The target is Immunity protein 22 from Pseudomonadales, possibly a single domain of it.

Target sequence: MPHPRQETLNHPDALDCTVYRPDEQDPDAEEQDLGDAKVLITGAFETPLDWDAHQREDYFGEEDPTHFVTAHIECLAKPATKAFFMAESGDYVAVQASLDEVVMYYVYDHEETDHGRHYVLIRDDEEL

Starting antibody Fv, numbered sequentially along each chain: VH: EVQLVESGPGLVQPSQSLSITCTVSGFPLTPYAVHWVRQSPGKGLEWLGVIAFDDDKLYNAAFISRLSITKDNSKSQVFFKMNSLQPNDTAVYYCDRVEYGKHPSDYWGQGTLVTVSA VL: DVLMTQSPLSLPVSLGDQASISCRSSQTLLYSSNINLLEWYLQKPGQSPKLLIYKASKRFYGVPDRFSGSGSGTDFTLKISRVEAEDLGVYYCFQGLGDPATFGGGTKLEIK

In silico complex, binder last:
């Protein structure tokens, strides 16, 4: 079977992005540029069928549920190198949606699977 | 608790091959890579190569013709093989497990001395 | 290969002194605008190396705050604000950006 990482990196619908990580020790510091990656947005986030209304409400909080998407994110650096990174909750993802448009996403959640890490992202509608 | 244990032959005859097994214990929460480093009085610390969780590999170019790093996920073992040893390959050989993420980890084994007889 | 040059080779100190160790690389270690792929390790007598600092300035888990790293590009410094006996040993810088990854030659921190 092809490696999940290579499926994302080579996917025709994958978009170029850059991942940024806030400094946990100094919140006033600039966010760290972790490097360039590919993001594949796979669809709207759907809650598990066995969640009740309370669990869904707790998960989404005050955020608009329609802004939640599922995605794969794979950095361009090879896993064997020191430049390799994996996006994690709390990161920001600057997605090159078109030649002149960048759409910001926030990494809300992630899960390790046999097919790689699956992410839940929140689209950030904040004005440029 | 994460622990790494290198096991190797100790004494090797010139031109023979070296095989070292790095057994990784503990329950890693994130994907990891295993680096190989050796240390000798004449050359200090030398990075030899790495194998990552998805079998991605890098070898130090000076060793690429005689070095092979592989793993067996079912046994939590990483294997280091180096061919055509010479006396100047005498060193302590370490495996070093590195985890990724916000809180990276760096766990070294205690090392195994490999002596190549003259 | 990226050459990592450390100075001094030996640094004699008294306990409680400030210590400063330099590492210079033959090529920039700046991977992105704010990330330098430089690490500092301490090897105590009879032990394997242990990570102290990564990304030039980030303290690894459990490393006391008397250790600090600084620098960017090709020039890096490790400082120890008040040397304790447990800090004695050999310090190595390491770069993981170039191919191959390389270590510096080491700086021995020892008692006067």
């Amino acid at each position: 079977m092809p490696h999940p990482r290579q499926e994302t990196l080579n996917h025709p619908d994958a978009l170029d992005c850059t991942v940024y990580r806030p400094d946990e020790q100094d919140p006033d510091a600039e966010e760290q540029d972790l490097g360039d990656a590919k993001v594949l947005i796979t669809g709207a986030f759907e809650t598990p069928l066995d969640w009740d209304a309370h669990q869904r409400e707790d998960y989404f909080g005050e955020e608009d549920p329609t802004h939640f998407v599922t995605a794969h994110i794979e950095c361009l650096a090879k896993p064997a190198t020191k430049a390799f990174f994996m996006a994690e909750s709390g990161d920001y993802v600057a997605v090159q949606a078109s030649l002149d448009e960048v759409v910001m996403y926030y990494v809300y959640d992630h899960e390790e699977t046999d097919h790689g890490r699956h992410y839940v992202l929140i689209r950030d509608d904040e004005e440029l | 608790e994460v622990q790494l244990v290198e096991s190797g032959p100790g004494l090797v005859q010139p031109s023979q091959s070296l095989s070292i097994t790095c057994t990784v214990s503990g329950f890693p929460l994130t994907p990891y890579a295993v680096h190989w480093v050796r240390q000798s009085p004449g050359k200090g610390l030398e990075w030899l190569g790495v194998i990552a969780f998805d079998d991605d590999k890098l070898y130090n170019a000076a060793f690429i013709s005689r070095l092979s790093i592989t793993k067996d996920n079912s046994k939590s073992q990483v294997f280091f093989k180096m061919n055509s040893l010479q006396p100047n390959d005498t060193a302590v050989y370490y495996c070093d497990r590195v985890e990724y993420g916000k809180h990276p980890s760096d766990y070294w084994g205690q090392g195994t001395l490999v002596t190549v007889s003259a | 290969d990226v050459l990592m040059t450390q100075s001094p080779l030996s640094l004699p100190v008294s306990l409680g002194d400030q210590a400063s160790i330099s590492c210079r690389s033959s090529q920039t270690l700046l991977y992105s605008s704010n990330i330098n792929l430089l690490e500092w390790y301490l090897q105590k007598p009879g032990q394997s190396p242990k990570l102290l600092i990564y990304k030039a300035s980030k303290r690894f888990y459990g490393v006391p705050d008397r250790f600090s790293g600084s620098g960017s590009g090709t020039d890096f410094t490790l400082k120890i604000s008040r040397v304790e006996a447990e800090d004695l040993g050999v310090y190595y810088c390491f770069q993981g950006l170039g191919d191959p990854a390389t270590f510096g030659g080491g700086t021995k921190l020892e008692i006067k």

All structures and effects described here come from computational prediction, and none has been measured.

## Round 1: Light 31 and 96

Light Y31R replaces a tyrosine resting on target Ala83, and light G96R a glycine that grazes target Lys82. Binding is evaluated for the pair, which is predicted to hurt it severely. The complex cannot be modelled reliably, so the new contacts are unknown. Two bulky cations near Lys82 may be unwelcome, and the starting design remains the template.

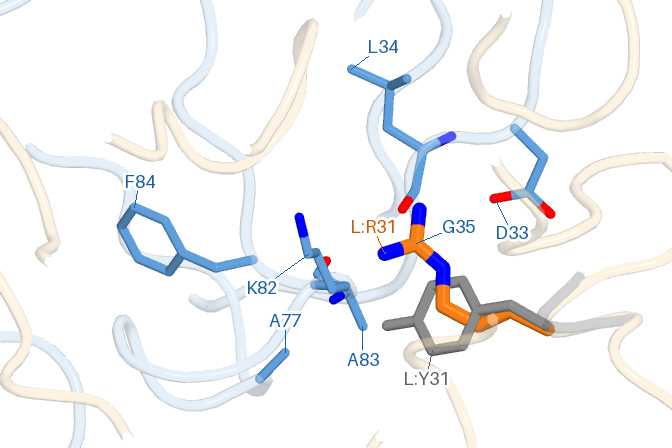
Light Y31R, overlaid on the earlier pose near target Lys82 and Ala83, with the old side chain gray, the new one orange and target residues blue. The close-ups each come from a single predicted structure, whose polar contacts are dashed; a bond that most other predictions lack is treated as absent in the text.

## Round 2: Heavy 53 and light 31

Heavy F53I alters a ring lying against target Pro79 and Phe84, while light Y31P removes the tyrosine on target Ala83. Once these replacements are made, the predicted interaction is undermined. Ile53 keeps both partners, but Pro31 has none, the binder shifts, and heavy-chain contacts with target Pro79, Met86 and Ser89 lapse. Proline may distort the light loop, though its effect is not isolated.

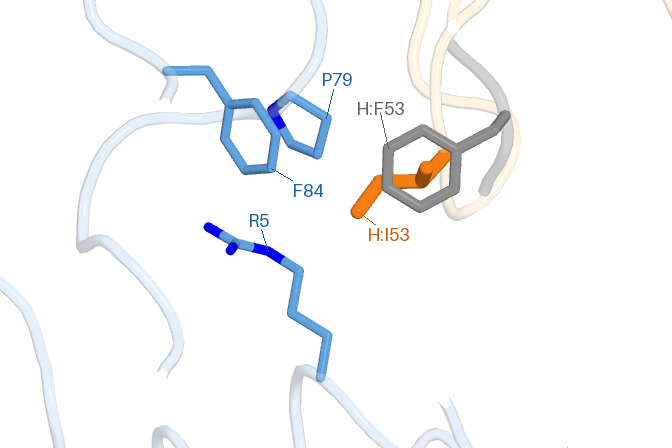
Heavy F53I beside target Pro79 and Phe84.

## Round 3: Heavy 50 and 103

Heavy V50T changes a valine touching target Ala80, and heavy H103R a histidine only just reaching target Glu24. The double mutant looks like an improvement in the model and becomes the template. Both new residues keep much the same contacts. Elsewhere, light Ser33 gains a hydrogen bond to target Asp33, while heavy Leu58 leaves target Ala80 and heavy Lys102 leaves target Arg21. These changes do not clearly explain the gain.

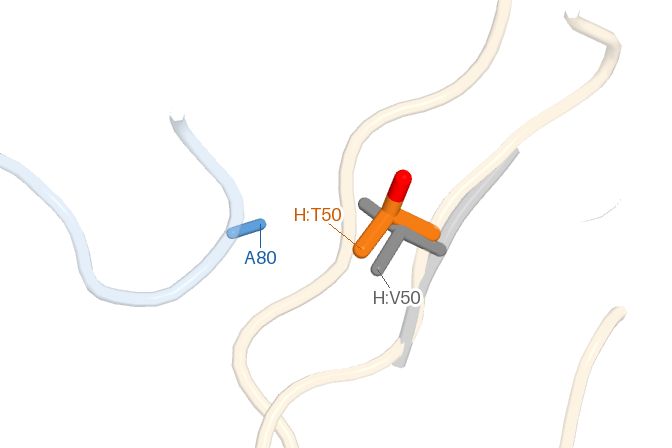
Heavy V50T beside target Ala80.

## Round 4: Heavy 101 and light 32

Heavy G101N adds a side chain where glycine skims target Arg21 and Glu88. Light S32T modifies a serine that touches target Asp33 and hydrogen-bonds to its backbone. With both in place, predicted binding rises, and both are carried forward.

Thr32 retains the serine's contacts, while Asn101 hydrogen-bonds to target Glu88 and the Met86 backbone. Heavy Arg103 now bonds to target Pro79, Thr81 and Lys82, as heavy Tyr100 releases Pro79 and Phe84. This rearranged polar network may account for the gain.

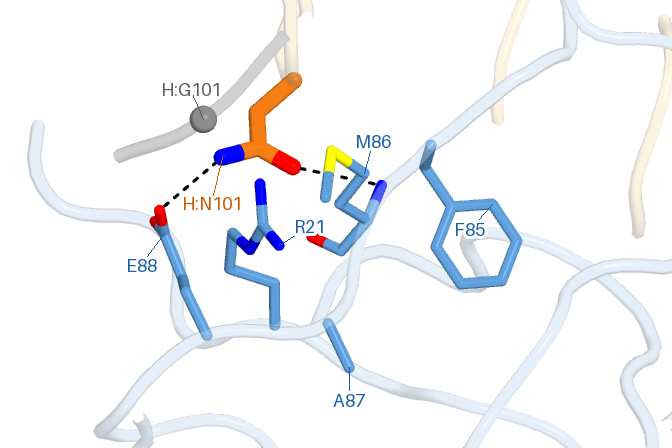
Heavy G101N near target Arg21, Met86 and Glu88.

## Round 5: Heavy 53 and 104, light 32

Heavy F53L changes the ring on target Pro79 and Phe84, heavy P104S a proline marginally touching target Lys82, and light T32R the threonine bonded to target Asp33. The predicted hold on the target is neither tighter nor looser, and the template stands. Leu53 and Ser104 keep their predecessors' contacts. Arg32 exchanges the backbone hydrogen bond for salt bridges with target Asp33 and Asp36, perhaps an even trade.

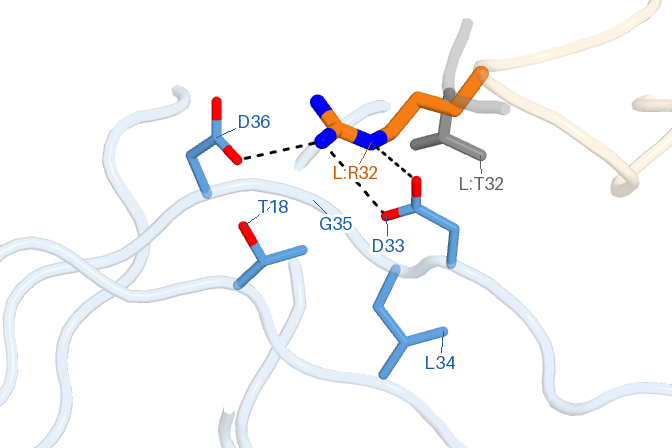
Light T32R near target Asp33, Gly35 and Asp36.

## Round 6: Heavy 101, light 32 and 58

Heavy N101G removes the asparagine bonded to target Met86 and Glu88, light T32S trims the threonine on target Asp33, and light K58N removes a salt bridge to target Asp23. In the model, the combination hurts binding greatly. All three new residues make only glancing contact, and heavy Arg103 loses its bonds to target Pro79, Thr81 and Lys82. Undoing round 4 and surrendering a charge pair probably compound each other.

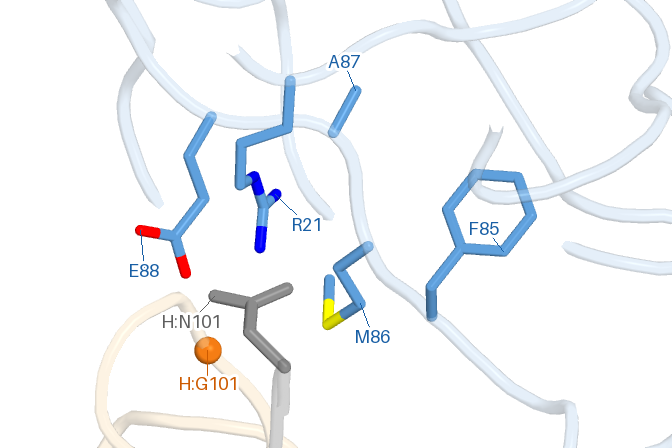
Heavy N101G near target Arg21, Met86 and Glu88.

## Round 7: Heavy 56 and 101, light 34

Heavy D56E lengthens an aspartate touching target Pro79 and bonded to the Ala80 backbone. Heavy N101G again removes the side chain on target Met86 and Glu88, and light N34D changes an asparagine bonded to the backbone of target Glu31 and Asp33. Once these are made, the predicted interaction is badly undermined.

The binder shifts, Glu56 loses Ala80, and Gly101 makes only a backbone bond to target Arg21. Asp34 keeps the bond to Asp33 but loses Glu31, plausibly because it lacks asparagine's amide donor and brings negative charge to an acidic stretch.

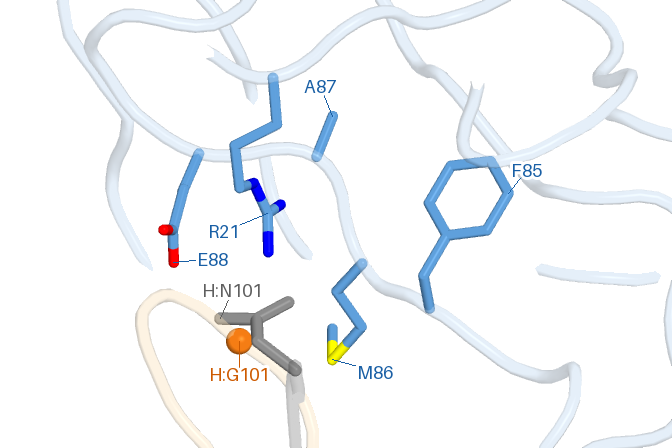
Heavy N101G with target Arg21, Met86 and Glu88.

## Round 8: Heavy 50, light 37 and 100

Heavy T50V restores valine against target Ala80, light L37I reshapes a side chain on target Lys82 and Ala83, and light P100Q changes a residue without lasting target contact. This mutant looks like a step forward in the prediction and becomes the template.

Each position keeps its previous contacts, or lack of them. Heavy Asp56 and Leu58 settle against target Ala80, and heavy Tyr100 regains its bond to target Pro79, so a closer fit around this loop may be responsible. Heavy Asn101 loses its bonds to target Met86 and Glu88, which suggests that they are dispensable.

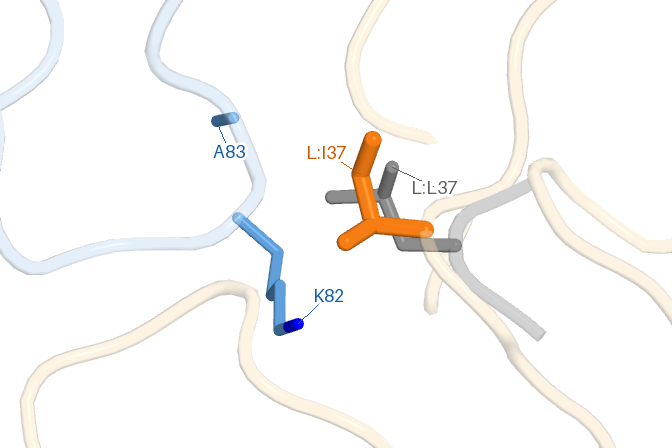
Light L37I beside target Lys82 and Ala83.

## Round 9: Light 33 and 96

Light S33E replaces a serine hydrogen-bonded to target Asp33, and light G96R a glycine now sharing a backbone hydrogen bond with target Lys82. Predicted binding drops sharply, and no dependable pose emerges. Each replacement may set like charges together. G96R is common to this round and round 1, which casts suspicion on it, although it is never tested alone.

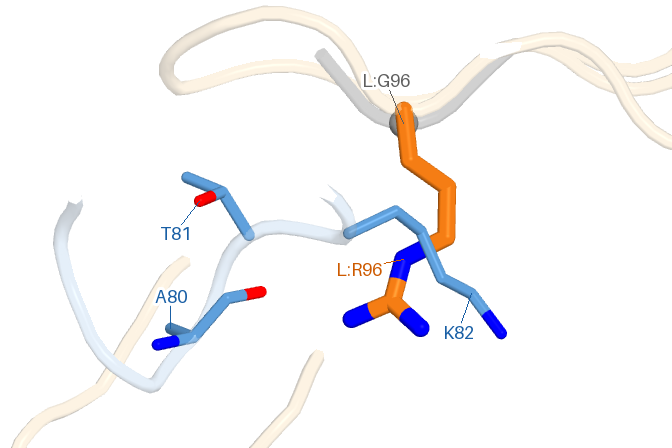
Light G96R, overlaid on the earlier pose near target Ala80, Thr81 and Lys82.

## Round 10: Heavy 53 and light 31

Heavy F53Y adds a hydroxyl to the ring on target Pro79 and Phe84, while light Y31F removes one from the ring on target Ala83. The modelled hold is essentially unchanged, and neither is adopted. Both rings keep their partners, and Tyr53 also reaches target His3. Nonpolar surface appears to matter more than a hydroxyl at these sites.

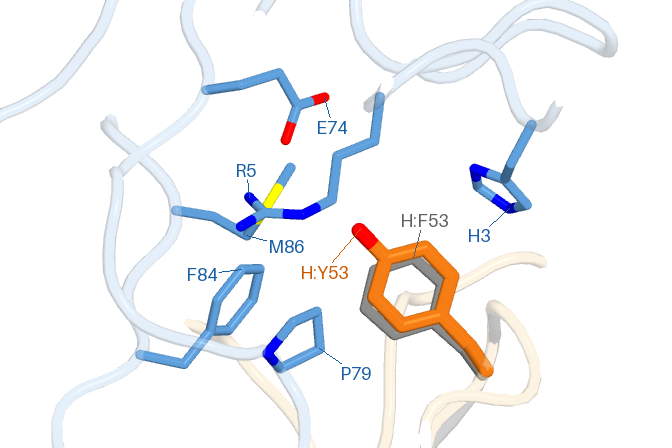
Heavy F53Y among target His3, Pro79 and Phe84.

## Round 11: Heavy 29 and light 35

Heavy L29H changes a leucine that brushes target Glu112, and light I35Q an isoleucine lying against target Gln32. On evaluation, the pair neither helps nor hurts predicted binding, so the template stays. His29 makes no persistent contact, while Gln35 hydrogen-bonds to the backbone of target Asp33 and Leu34. The new bonds may merely offset lost packing, including that of light Thr32 against Leu34.

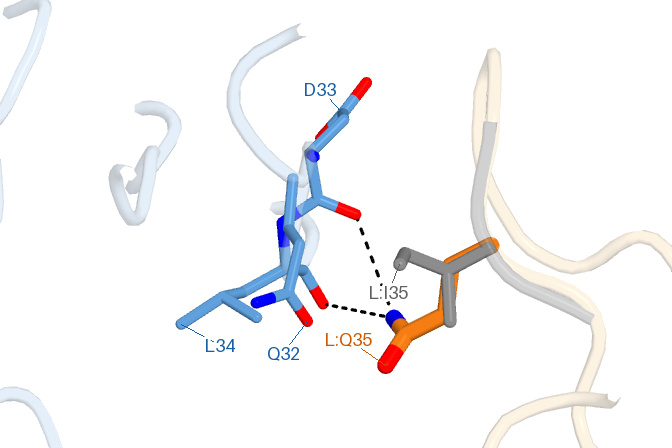
Light I35Q beside target Gln32, Asp33 and Leu34.

## Round 12: Heavy 102, light 32 and 58

Heavy K102L removes a lysine that pairs with target Glu24 and also engages Arg21, Glu88 and Ser89. Light T32S trims the threonine on target Asp33 and Leu34, and light K58N removes the lysine paired with target Asp23. Once all three are made, the computed interaction is greatly weakened.

Leu102 touches target Leu34 instead, Ser32 scarcely reaches the target, and Asn58 disengages. Losing both salt bridges to the acidic Asp23–Glu24 segment is a likely cause.

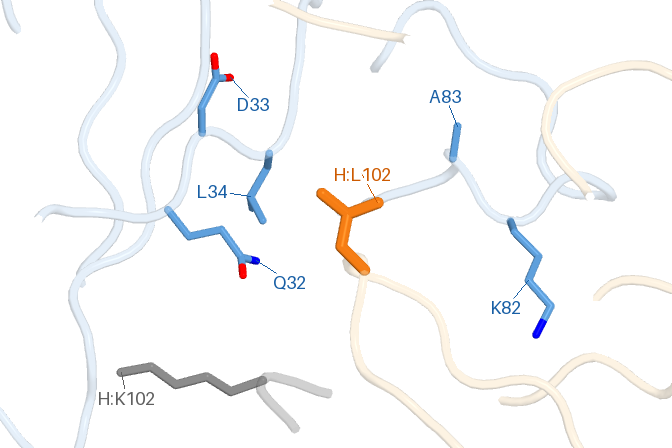
Heavy K102L, with the old binder overlaid on the new pose, near target Leu34, Lys82 and Ala83.

## Round 13: Light 32 and 97

Light T32D replaces the threonine on target Asp33 and Leu34, and light L97I a leucine skimming target Thr81 and Ala83. The mutant looks like a step backward in the model. Ile97 remains peripheral, whereas Asp32 lies close to target Asp36, and neighbouring light Ser33 loses its bonds to target Asp33. Repulsion is the likely explanation, consistent with the tolerance of arginine here in round 5.

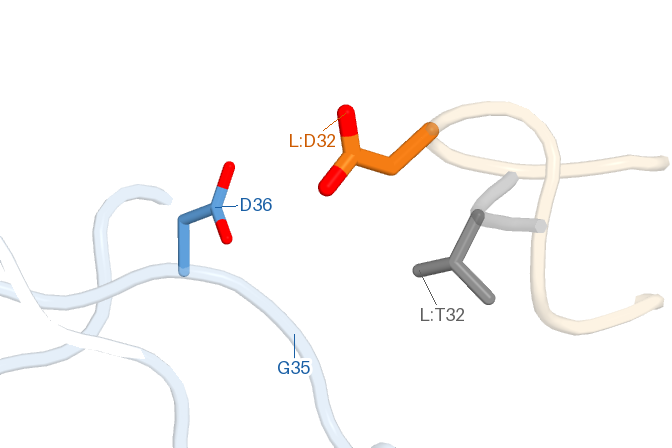
Light T32D, with the old binder overlaid on the new pose, near target Gly35 and Asp36.

## Round 14: Heavy 54 and 56, light 37

Heavy D54Y and D56Y enlarge two aspartates on target Pro79, the second also bonded to Ala80. Light I37E puts a charge where isoleucine meets target Lys82 and Ala83. Binding falls, according to the model. Tyr54 leaves Pro79, Tyr56 loses Ala80, and Glu37 loses Ala83. Heavy Glu99 gains a salt bridge to Lys82, but this apparently cannot repay the poorer fit along the loop.

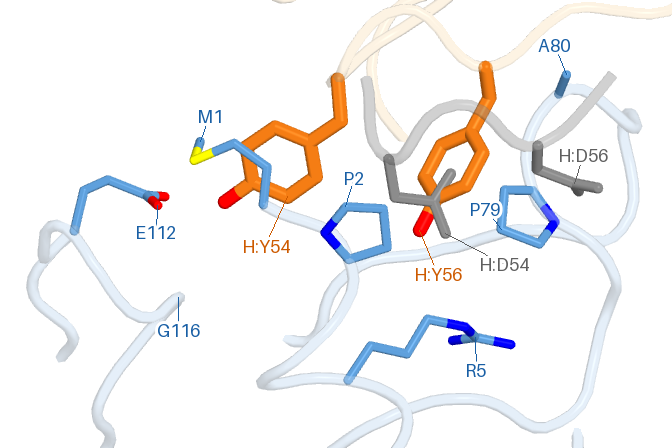
Heavy D54Y and D56Y near target Met1, Pro79, Ala80 and Glu112.

## Round 15: Heavy 58, light 31 and 34

Heavy L58Q changes a leucine on target Ala80, light Y31I the ring on target Ala83, and light N34D the asparagine bonded to target Glu31 and Asp33. The predicted hold is much looser. Gln58 and Ile31 keep their partners, but Asp34 loses both hydrogen bonds, and heavy Lys102 loses its salt bridge to target Glu24. As in round 7, an acid facing acids is a plausible contributor.

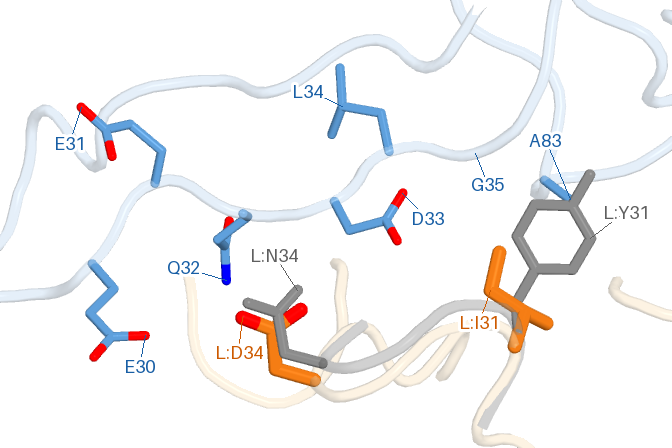
Light N34D and Y31I near target Glu31, Gln32, Asp33 and Ala83.

## Round 16: Heavy 29, light 39 and 96

Heavy L29F enlarges the leucine near target Glu112. Light E39D shortens the glutamate paired with target Lys82, and light G96D replaces the glycine bonded to that lysine's backbone. Together they are predicted to hurt binding.

Phe29 has no lasting contact, and Asp39 keeps the salt bridge without the packing. Asp96 touches Lys82 but loses the backbone bond, and light Phe94 leaves the lysine. Since both charges at position 96 accompany losses, the site may simply lack room for a side chain.

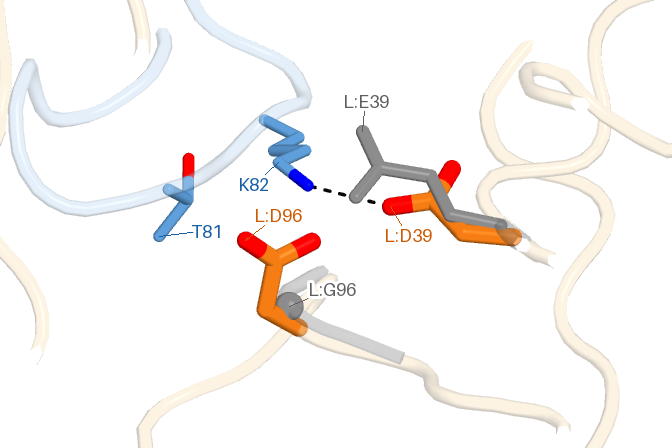
Light G96D and E39D beside target Thr81 and Lys82.

## Round 17: Heavy 54 and light 32

Heavy D54E lengthens the aspartate on target Pro79, and light T32F puts a ring in place of the threonine on target Asp33 and Leu34. With these replacements, the predicted interaction is heavily undermined. Glu54 moves to target Arg5 and Phe32 to target Asp36, while light Ser33 loses its bonds to Asp33 and heavy Phe53 leaves target Phe84. Phenylalanine cannot offer a side-chain hydrogen bond, which may unsettle the light loop.

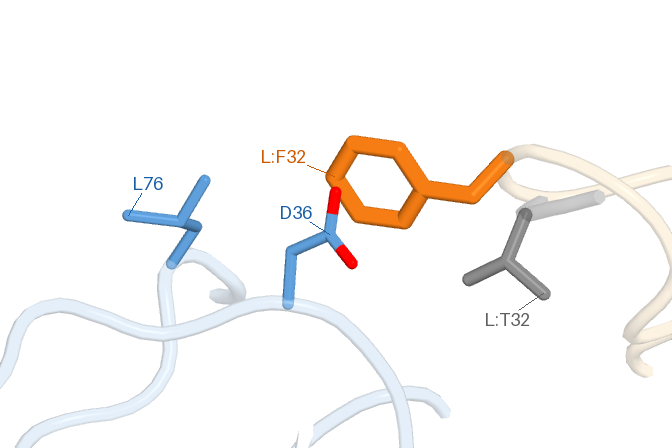
Light T32F, with the old binder overlaid on the new pose, near target Asp36 and Leu76.

## The final design and the target's preferences

The best design is the round 8 template, carrying heavy G101N and H103R with light S32T, L37I and P100Q. Its interface is confidently modelled, and it is predicted to bind far better than the starting design.

Final sequence: VH: EVQLVESGPGLVQPSQSLSITCTVSGFPLTPYAVHWVRQSPGKGLEWLGVIAFDDDKLYNAAFISRLSITKDNSKSQVFFKMNSLQPNDTAVYYCDRVEYNKRPSDYWGQGTLVTVSA VL: DVLMTQSPLSLPVSLGDQASISCRSSQTLLYTSNINILEWYLQKPGQSPKLLIYKASKRFYGVPDRFSGSGSGTDFTLKISRVEAEDLGVYYCFQGLGDQATFGGGTKLEIK

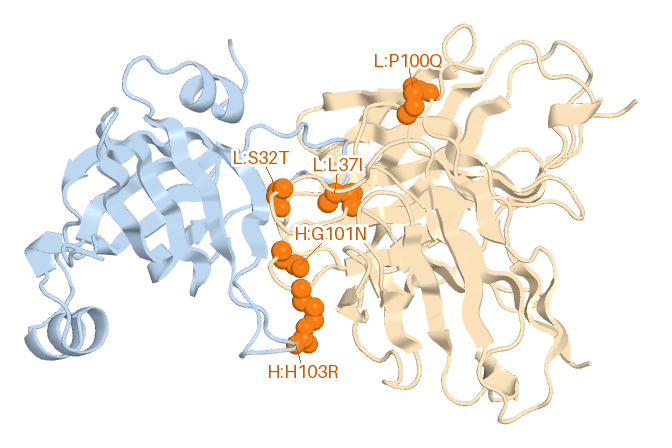
The final complex, with the target pale blue, the binder pale orange and side chains that differ from the start as orange spheres.

Because the replacements come in groups, preferences at single positions remain inferences. Around the target's Pro79–Phe84 loop, the predictions favor close nonpolar packing: valine at heavy 50, leucine at heavy 58, a ring or leucine at heavy 53, tyrosine at heavy 100, an aromatic at light 31 and isoleucine at light 37. Heavy 54 and 56 fare best as short aspartates. Target Lys82 is best served by light Glu39 and Phe94, with glycine left at light 96.

Along the target's acidic surface, the predictions favor hydrogen-bond donors and positive charge. Light Thr32, Ser33 and Asn34 engage target Glu31–Leu34, while light Lys58 and heavy Lys102 pair with target Asp23 and Glu24. The changes to avoid are acids at light 32 to 34, phenylalanine at light 32, longer side chains at heavy 54 and 56, a charged residue at light 96, and loss of those two lysines.